Scientist: A methionine juts from a lysine-studded helix at this site on CbiK, an archaeal anaerobic cobalt chelatase. The binder facing it is an 84-residue minibinder.

The target sequence is: MSKKAILVISFGTSYNENREETIVPVEKAIAKEYPDREFRRAWTSKMIIAKLKKRDGEHIDYIDEAMDKLVAEGFDDVIVQSTHIMNGTEFDFVYNIVSKYKTQIPVIAIGRPLLTTDDDYDEVVANIANDLLPLAGKGALVLMGHGTEHYANATYSELQMKLFFAGYKDVYVTTVEGFPDFDNTLELMKDKGYKEVTVTPFMIVAGDHANNDMAGDDDDSLKSVLEKEGYKVNCVIKGLGSYPSFQRMFAEHAMKAEQI

The starting binder is: MTEEEYIEKLFELLEELLELAEEIGNEELYNLVEDVIDAGKENPSELWDIAQDKLADFDAGIDNADVKEYMLDMLDVYEEYEEQ

Folding the sequences together gives this model.
């Protein structure tokens, strides 16, 4: 009777190993909850889509292409879940483009990014404590996000406050381009007696950006900045999409998707 | 458009992106764009391939609408040239 789909939307990556370690596990965790729905994928990076087409002959749909196919194939009930962390510019694109199809697909529901509600923050804090904090041993754990000019950048500050109030005083959130920046984080860590610091990305995919800004050789990488302060730095290059706990969160968000 | 016009349009967009990277204080973006420009001057016919190789996955790390617009403008120029 109803023809149903689950569309998972990610930014994308040109690195096949990164895709298999992060995006694919998240997609599988979401699809597993919907055995009655056809799984579809779209990416939001036209640049990466074009790169894969030229390099490999592989065709990955952009958002509108995926939605057009769902219309043409007669789908009348679509759940859309993005793999974005915050309600930033990329999720705005997802929401706006998908919303154009309300007149063509009777039921469209959209799940929210990882960090949307207060309960989301509590769950992410718990996942950080259980799965990421052990990586730091007795040292500090520093989680590196991208930062953004979008007002959603406040997400990093709220996460930091939630970590502190939950009692995880040796976990720090920093960003390359936003607040808190590396200097802000160094100030918070000052005089705490750490000798070792573990750094890992707070990003779904640990791609080139995470590798360069976090662990690169340039003087302004997070590793270099921390080493100049005298810390021994351990880099864990693993995106959040590789952790089952975060994969489960995206599946839960899809199940709570709201009709638009 | 001719190949020369195509390459010139790409360089113009890259130079503007370089200026934006400096304005917003993004040193990694600045260095990547500068590398693309420098390598492209040595091999102009490969400029798009160089830009795509260095910048496509970087775009994922930036939630800046103006940066994304420049990336899309370059892609549009490439697609227009390839489709003629």
């Amino acid at each position: 009777m109803s023809k149903k789909a689950i569309l998972v939307i990610s930014f994308g990556t040109s690195y096949n190993e990164n895709r298999e370690e992060t995006i694919v596990p998240v997609e599988k965790a979401i699809a597993k909850e919907y055995p009655d729905r056809e799984f579809r994928r779209a990416w939001t990076s036209k640049m990466i889509i074009a790169k894969l087409k030229k390099r490999d002959g592989e065709h990955i749909d952009y958002i509108d292409e995926a939605m057009d196919k769902l219309v043409a194939e007669g789908f009348d009930d679509v759940i859309v879940q993005s793999t974005h962390i915050m309600n930033g510019t990329e999720f705005d694109f997802v929401y706006n483009i998908v919303s154009k199809y309300k007149t063509q697909i009777p039921v469209i529901a959209i799940g929210r990014p990882l960090l949307t509600t207060d309960d989301d923050y509590d769950e992410v804090v718990a996942n950080i404590a259980n799965d990421l904090l052990p990586l730091a041993g007795k040292g500090a754990l520093v989680l590196m996000g991208h930062g953004t000019e979008h007002y959603a950048n406040a997400t990093y500050s709220e996460l930091q406050m939630k970590l502190f109030f939950a009692g995880y005083k040796d976990v720090y959130v920093t960003t390359v381009e936003g607040f808190p920046d590396f200097d802000n984080t160094l100030e918070l860590m000052k005089d705490k007696g750490y000798k070792e610091v573990t750094v890992t990305p707070f990003m779904i995919v640990a791609g080139d950006h995470a590798n360069n800004d976090m662990a690169g050789d340039d003087d302004d990488s997070l590793k270099s900045v921390l080493e100049k302060e005298g810390y021994k730095v351990n880099c864990v290059i693993k995106g959040l999409g590789s952790y089952p706990s975060f994969q489960r969160m995206f599946a839960e968000h899809a199940m709570k998707a709201e009709q638009i | 458009m001719t190949e020369e016009e195509y390459i010139e349009k790409l360089f113009e967009l890259l130079e503007e992106l370089l200026e934006l990277a400096e304005e917003i204080g993004n040193e990694e973006l600045y260095n990547l764009v500068e590398d693309v420009i420098d390598a492209g001057k040595e091999n102009p016919s490969e400029l798009w391939d160089i830009a795509q190789d260095k910048l496509a996955d970087f775009d994922a790390g930036i939630d800046n609408a103006d940066v994304k617009e420049y990336m899309l403008d370059m892609l549009d120029v490439y697609e227009e040239y390839e489709e003629q």

How do we judge replacements in the binder?

Colleague: Each step is compared with the template, meaning the best design so far. All structures and changes in binding here are computed predictions rather than measurements.

Scientist: Take p.Leu72Asp. In the binder's fourth helix, Leu72 rests against target Lys46. What happens?

Colleague: The variant ranks higher and becomes the template. Asp72 only grazes Lys46, while binder Leu75 gains contact with target Ala50. An acid plausibly suits this positively charged patch, although no salt bridge appears and some contacts elsewhere are lost.

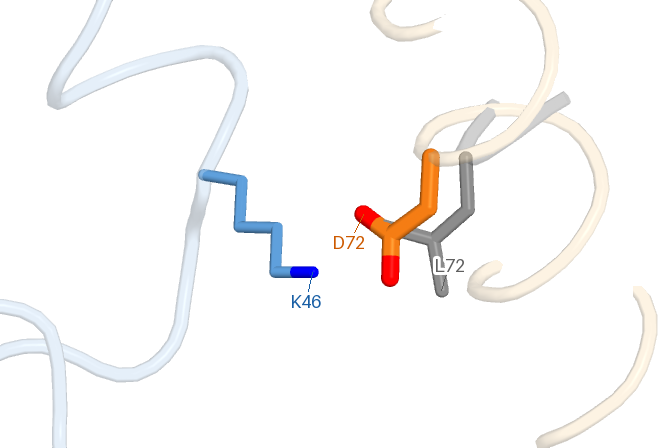
The replacement p.Leu72Asp beside target Lys46, with the old side chain gray, the new one orange and the target blue. Throughout, dashed lines are the polar contacts of just the one model drawn; the description keeps to bonds found in a majority of the models.

Scientist: What about p.Asp57Ala? This third-helix aspartate hydrogen-bonds to target Ser14, lies against Tyr15 and Ile48, and forms a salt bridge with Lys51.

Colleague: It brings a large predicted loss, and the binder can no longer be placed reliably. A methyl group offers neither charge nor hydrogen bonds, which probably explains it.

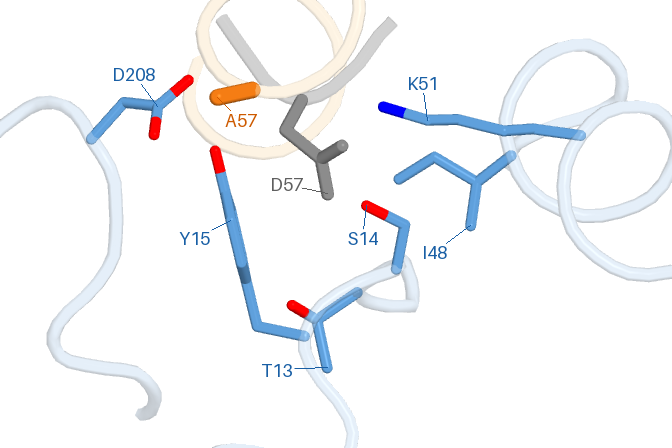
The p.Asp57Ala variant laid onto the template's pose, near target Ser14, Tyr15, Ile48 and Lys51.

Scientist: And p.Asp57Tyr, at that same contact with target Ser14 and Lys51?

Colleague: That ranks far lower, again without a dependable pose. Tyrosine can hydrogen-bond, but its bulky, neutral ring seems a poor substitute for a compact carboxylate.

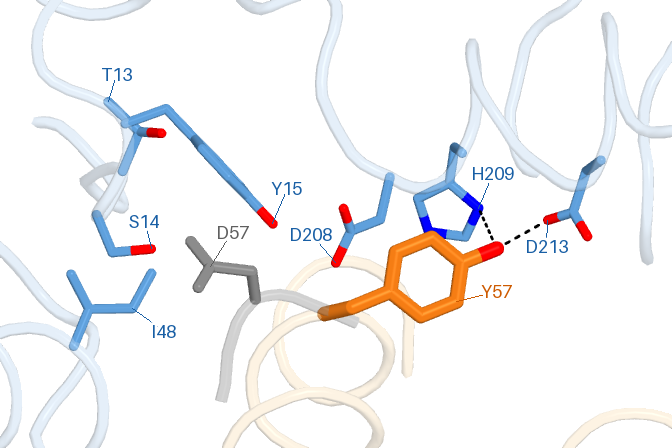
The p.Asp57Tyr site, with target Ser14, Tyr15, Asp208 and His209.

Scientist: In the fourth helix, binder Met71 touches target Met47. How does p.Met71Val fare?

Colleague: It is predicted to destabilize the complex. Valine still reaches Met47, but binder Lys68 stops packing against target Glu90. A short, branched residue, less suited to a helix, may unsettle this stretch.

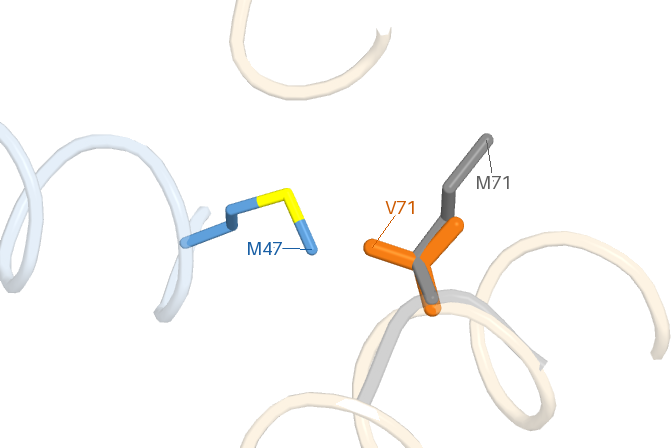
A view of p.Met71Val beside target Met47.

Scientist: Suppose we combine p.Glu27Arg and p.Glu28Arg. These second-helix glutamates lie near target Asp220 and Asp213, respectively.

Colleague: The pair gives a predicted gain and is carried forward. Arg27 forms a salt bridge with target Asp220, while Arg28 bridges to Asp208 and Asp213 and touches Asn212. Turning repulsion into attraction is the likely reason, though neither replacement can be credited alone.

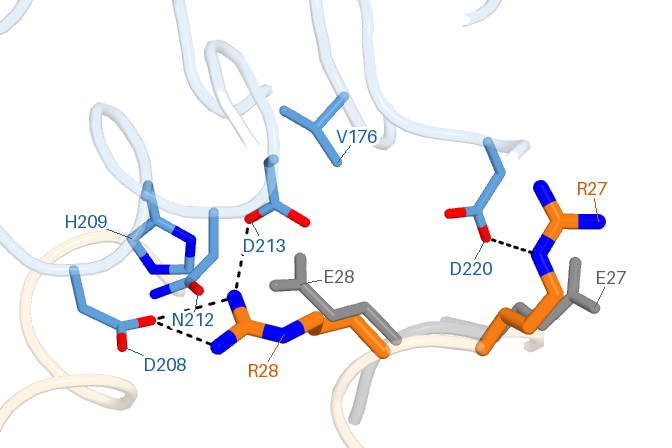
The pair p.Glu27Arg and p.Glu28Arg, with target Asp208, Asn212, Asp213 and Asp220.

Scientist: What of p.Ala56Glu with p.Ile62Met? Ala56, in the third helix, meets target Met47, and loop residue Ile62 meets target His146.

Colleague: Together they rank lower. Glu56 bonds to target Ser14 and Lys51, but Met62 leaves His146 and merely brushes other residues. Binder Asp57 also loses its hydrogen bond to the Ser14 backbone. The new contacts may not repay those displaced, but the two effects cannot be separated.

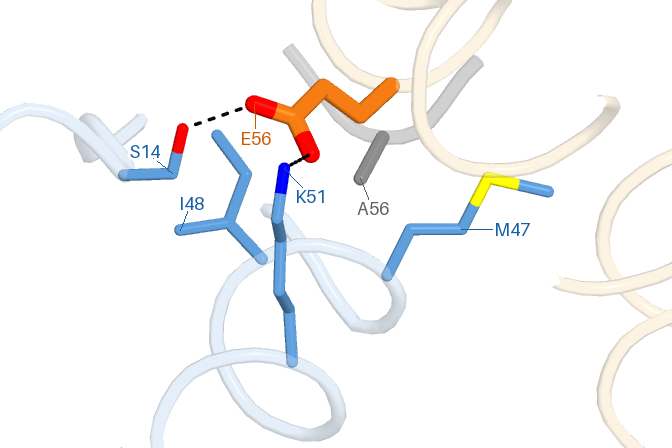
The p.Ala56Glu site, with target Ser14, Met47, Ile48 and Lys51.

Scientist: Leu75, in the binder's fourth helix, sits against target Lys46 and Ala50. What does p.Leu75Trp do?

Colleague: The result is a predicted loss. Tryptophan keeps the Lys46 contact but misses Ala50, and binder Lys68 loses its salt bridge to target Glu90. Leucine probably fits this surface better than a broad, rigid ring.

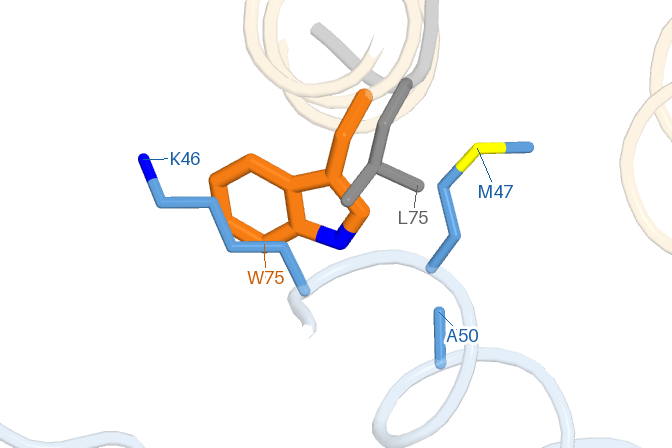
A view of p.Leu75Trp with target Lys46, Met47 and Ala50.

Scientist: Back at binder Met71, against target Met47, how about p.Met71Phe?

Colleague: The ranking is essentially unchanged, so methionine stays. The ring only skims Met47, and binder Asp63 loses contacts with target Gly88, Thr89 and Glu90. The contacts don't explain why this is tolerated.

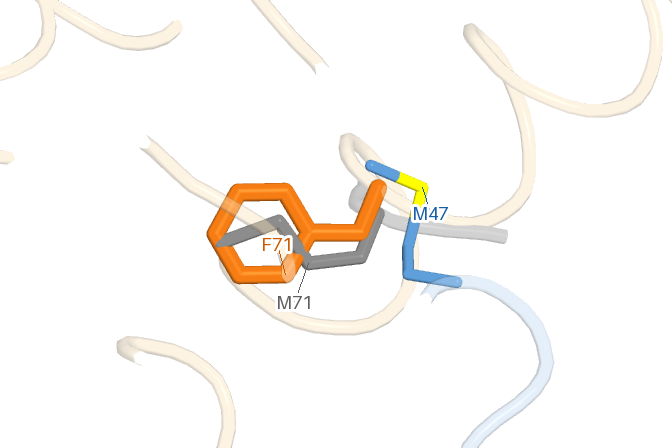
The replacement p.Met71Phe beside target Met47.

Scientist: And p.Met71Trp with p.Tyr78Asp? Met71 leans on target Met47, while Tyr78, further along the helix, hardly reaches target Lys54.

Colleague: This step ranks lower. Trp71 still meets Met47, Asp78 has no lasting partner, and binder Asp63 loses a backbone hydrogen bond to target Thr89. The larger ring might disturb the nearby loop, but either replacement could be responsible.

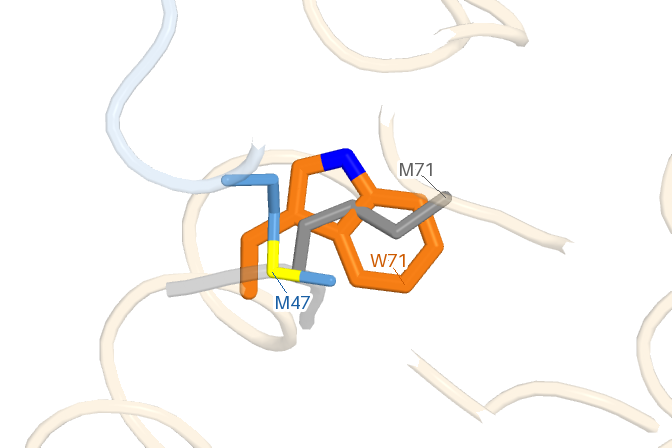
The replacement p.Met71Trp beside target Met47.

Scientist: Consider p.Asp57Thr with p.Asp63Thr. Asp57 engages target Ser14 and Lys51, and loop residue Asp63 hydrogen-bonds to target Thr89, Glu90 and Thr148.

Colleague: They are predicted to destabilize the complex greatly. Thr57 touches target Asp208 instead of the old partners. Thr63 stays against Thr148 and bonds to target Glu177, but its former hydrogen bonds vanish. Two polar networks are disrupted at once, so this step cannot apportion the cost.

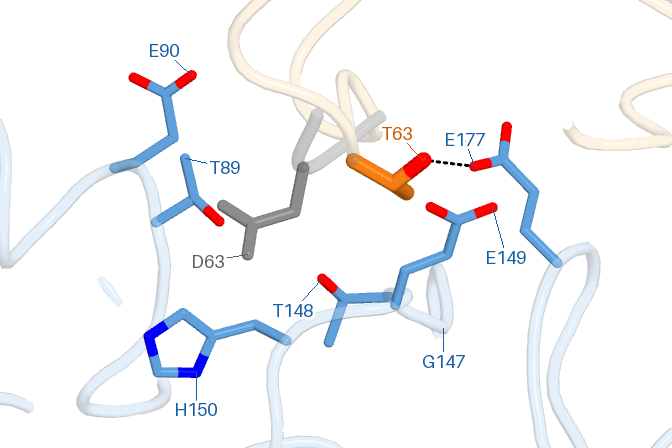
The p.Asp63Thr site, with target Thr89, Glu90, Thr148 and Glu177.

Scientist: What follows from p.Asp57Trp, where the aspartate nestles against target Ser14, Tyr15 and Ile48?

Colleague: A large predicted loss. The binder shifts, Trp57 lies against target Asp208, and binder Phe58 loses its backbone hydrogen bond to target His209. The indole apparently cannot fill the aspartate's polar niche.

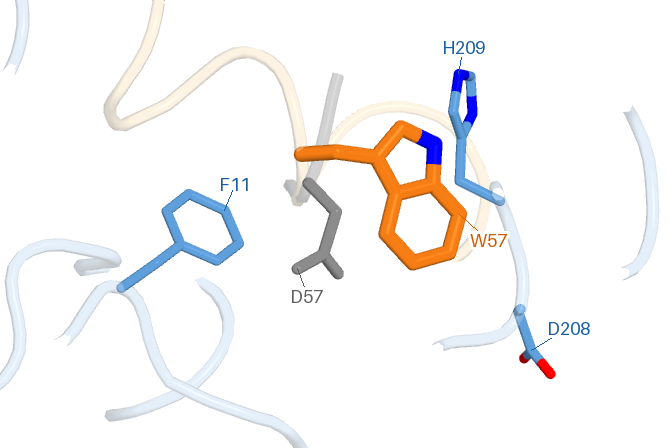
The p.Asp57Trp site, with the old binder laid onto the new pose, near target Phe11, Asp208 and His209.

Scientist: How about p.Arg27His with p.Ala56Trp? Arg27 pairs with target Asp220, and Ala56 contacts target Met47.

Colleague: That variant ranks far lower. His27 finds no stable contact. Trp56 lies against target Met47 and Lys51, while binder Asp57 loses part of its hold on target Ser14. Both the missing charge and crowding beside Asp57 could contribute.

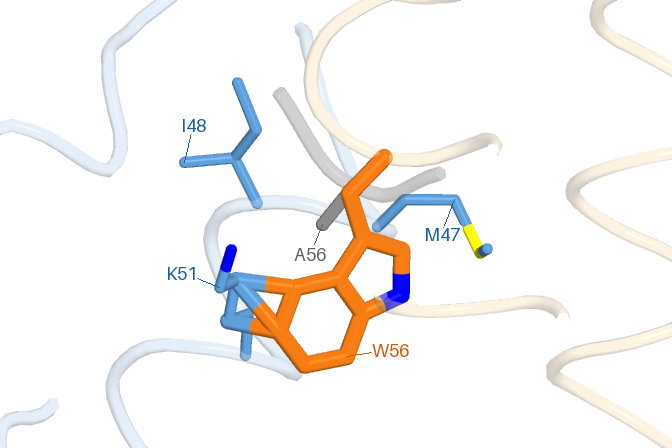
A view of p.Ala56Trp with target Met47, Ile48 and Lys51.

Scientist: And p.Arg27Trp with p.Asp59Leu? Arg27 has that bridge to target Asp220, and Asp59, ending the third helix, touches target Phe11.

Colleague: The predicted loss is large. Neither new side chain keeps a steady contact, and binder Arg28 trades target Asp208 for Asp218 and Asp220. Added hydrophobic bulk seems of little use without a surface to meet, though each replacement's share is unknown.

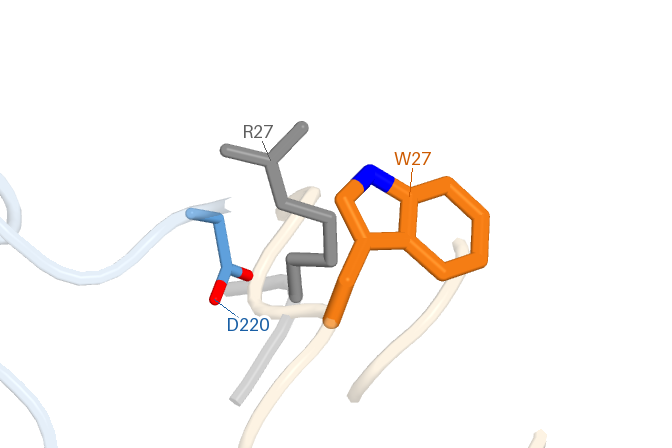
The replacement p.Arg27Trp with target Asp220.

Scientist: What does p.Asp57Thr do alone, given the aspartate's bonds to target Ser14 and Lys51?

Colleague: It ranks far lower, even with binder Asp63 retained. Thr57 again touches only target Asp208. Since small, large and hydroxyl-bearing substitutes all fare badly, the carboxylate itself probably matters.

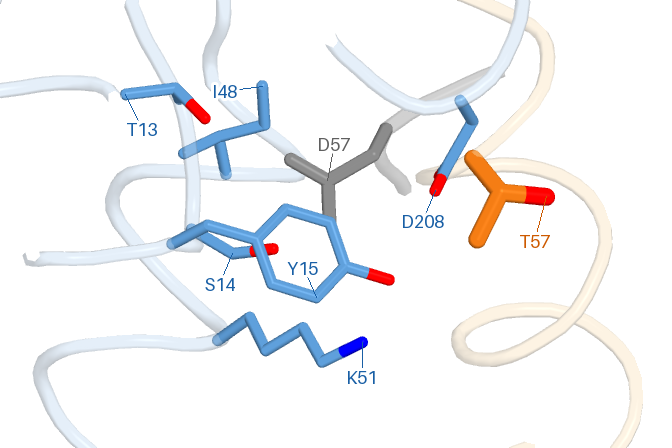
The p.Asp57Thr site, with target Ser14, Tyr15, Lys51 and Asp208.

Scientist: Binder Asp72 makes only glancing contact with target Lys46. What about p.Asp72Ala?

Colleague: It is predicted to destabilize the complex. Ala72 has no persistent contact, binder Leu75 leaves target Ala50, and binder Lys68 loses target Thr44 and Phe93. Aspartate has now outranked both leucine and alanine, suggesting that its charge helps even without close packing.

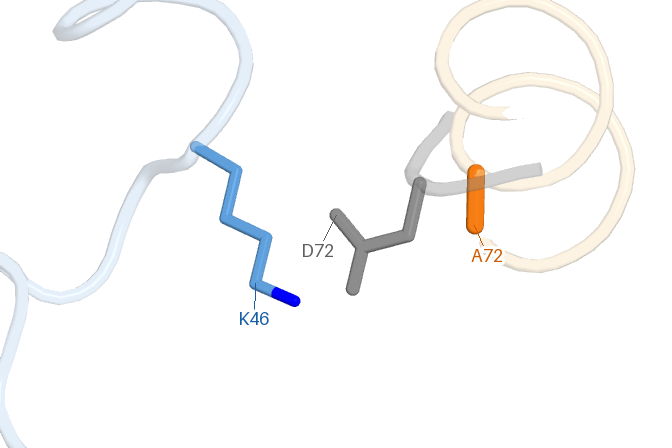
A view of p.Asp72Ala with target Lys46.

Scientist: Leu32, in the binder's second helix, has no consistent contact with the target. How does p.Leu32Arg fare?

Colleague: It is predicted to stabilize the complex greatly and joins the template. Arg32 forms a salt bridge with target Asp208. Binder Arg28 gives up that partner and gains target Val176, Glu177 and the Asp220 backbone. The extra arginine probably lets the helix engage more of the acidic patch.

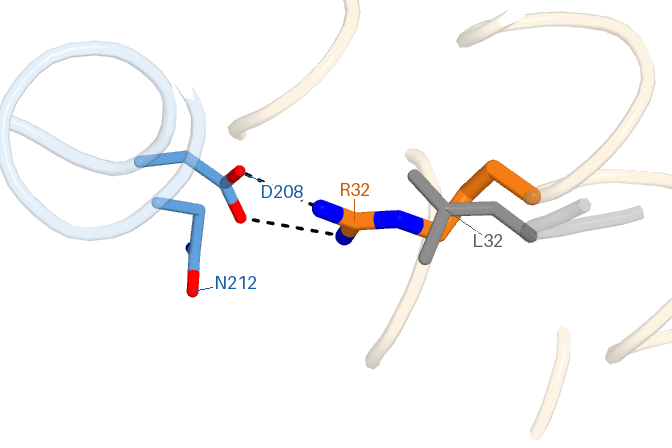
The p.Leu32Arg site, with target Asp208 and Asn212.

Scientist: And p.Gln52Asp? This third-helix glutamine hydrogen-bonds to the backbone of target Met47 and rests against Lys51.

Colleague: It ranks about level, so the template keeps glutamine. Asp52 still touches Lys51 but forms no salt bridge and lacks the backbone bond. Binder Tyr78 gains a hydrogen bond to target Lys54, so small changes may cancel.

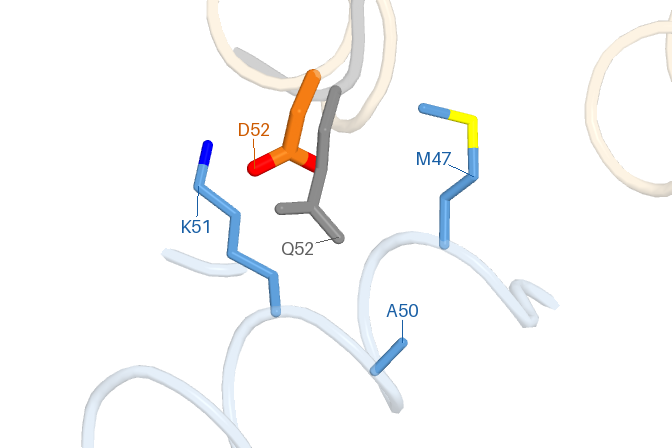
A view of p.Gln52Asp with target Met47, Ala50 and Lys51.

Scientist: Which design is best overall?

Colleague: The one carrying p.Glu27Arg, p.Glu28Arg, p.Leu32Arg and p.Leu72Asp. It ranks far higher than the start, and its interface is confidently predicted.

Its sequence is: MTEEEYIEKLFELLEELLELAEEIGNRRLYNRVEDVIDAGKENPSELWDIAQDKLADFDAGIDNADVKEYMDDMLDVYEEYEEQ

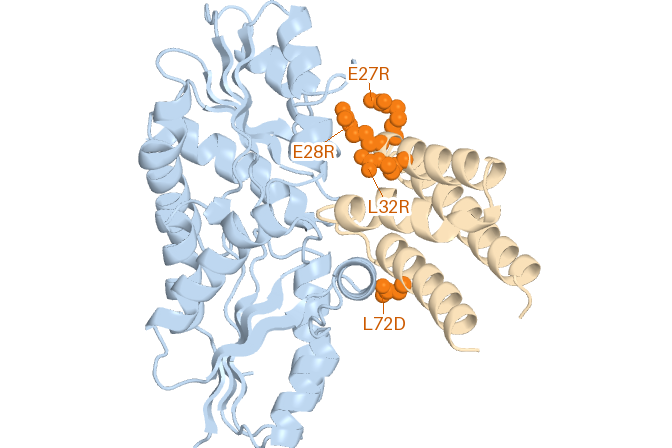
The final complex, with the target pale blue, the binder pale orange and side chains that differ from the start as orange spheres.

Scientist: So what does this target want from a binder?

Colleague: The predictions favor matching charge patch by patch. Arginines at binder positions 27, 28 and 32 face target Glu177, Asp208, Asp213 and Asp220. The target's lysine-rich helix suits acids at particular spots, including binder Asp72 near Lys46. Above all, the predictions favor aspartate at position 57, linking target Ser14 and Lys51.

In the modelled complex, binder Asp63 hydrogen-bonds around target Thr89 and Thr148, and binder Lys68 pairs with target Glu90, though neither is tested alone. Modest nonpolar side chains supply packing: binder Ala56 and Met71 on target Met47, binder Ile62 on target His146, and binder Leu75 on target Lys46 and Ala50. Phenylalanine is tolerated at 71.

The predictions argue against replacing Asp57, placing acids opposite the acidic patch, shortening position 71 to valine, or adding tryptophan simply for bulk. Every tryptophan variant here ranks lower, alone or in combination.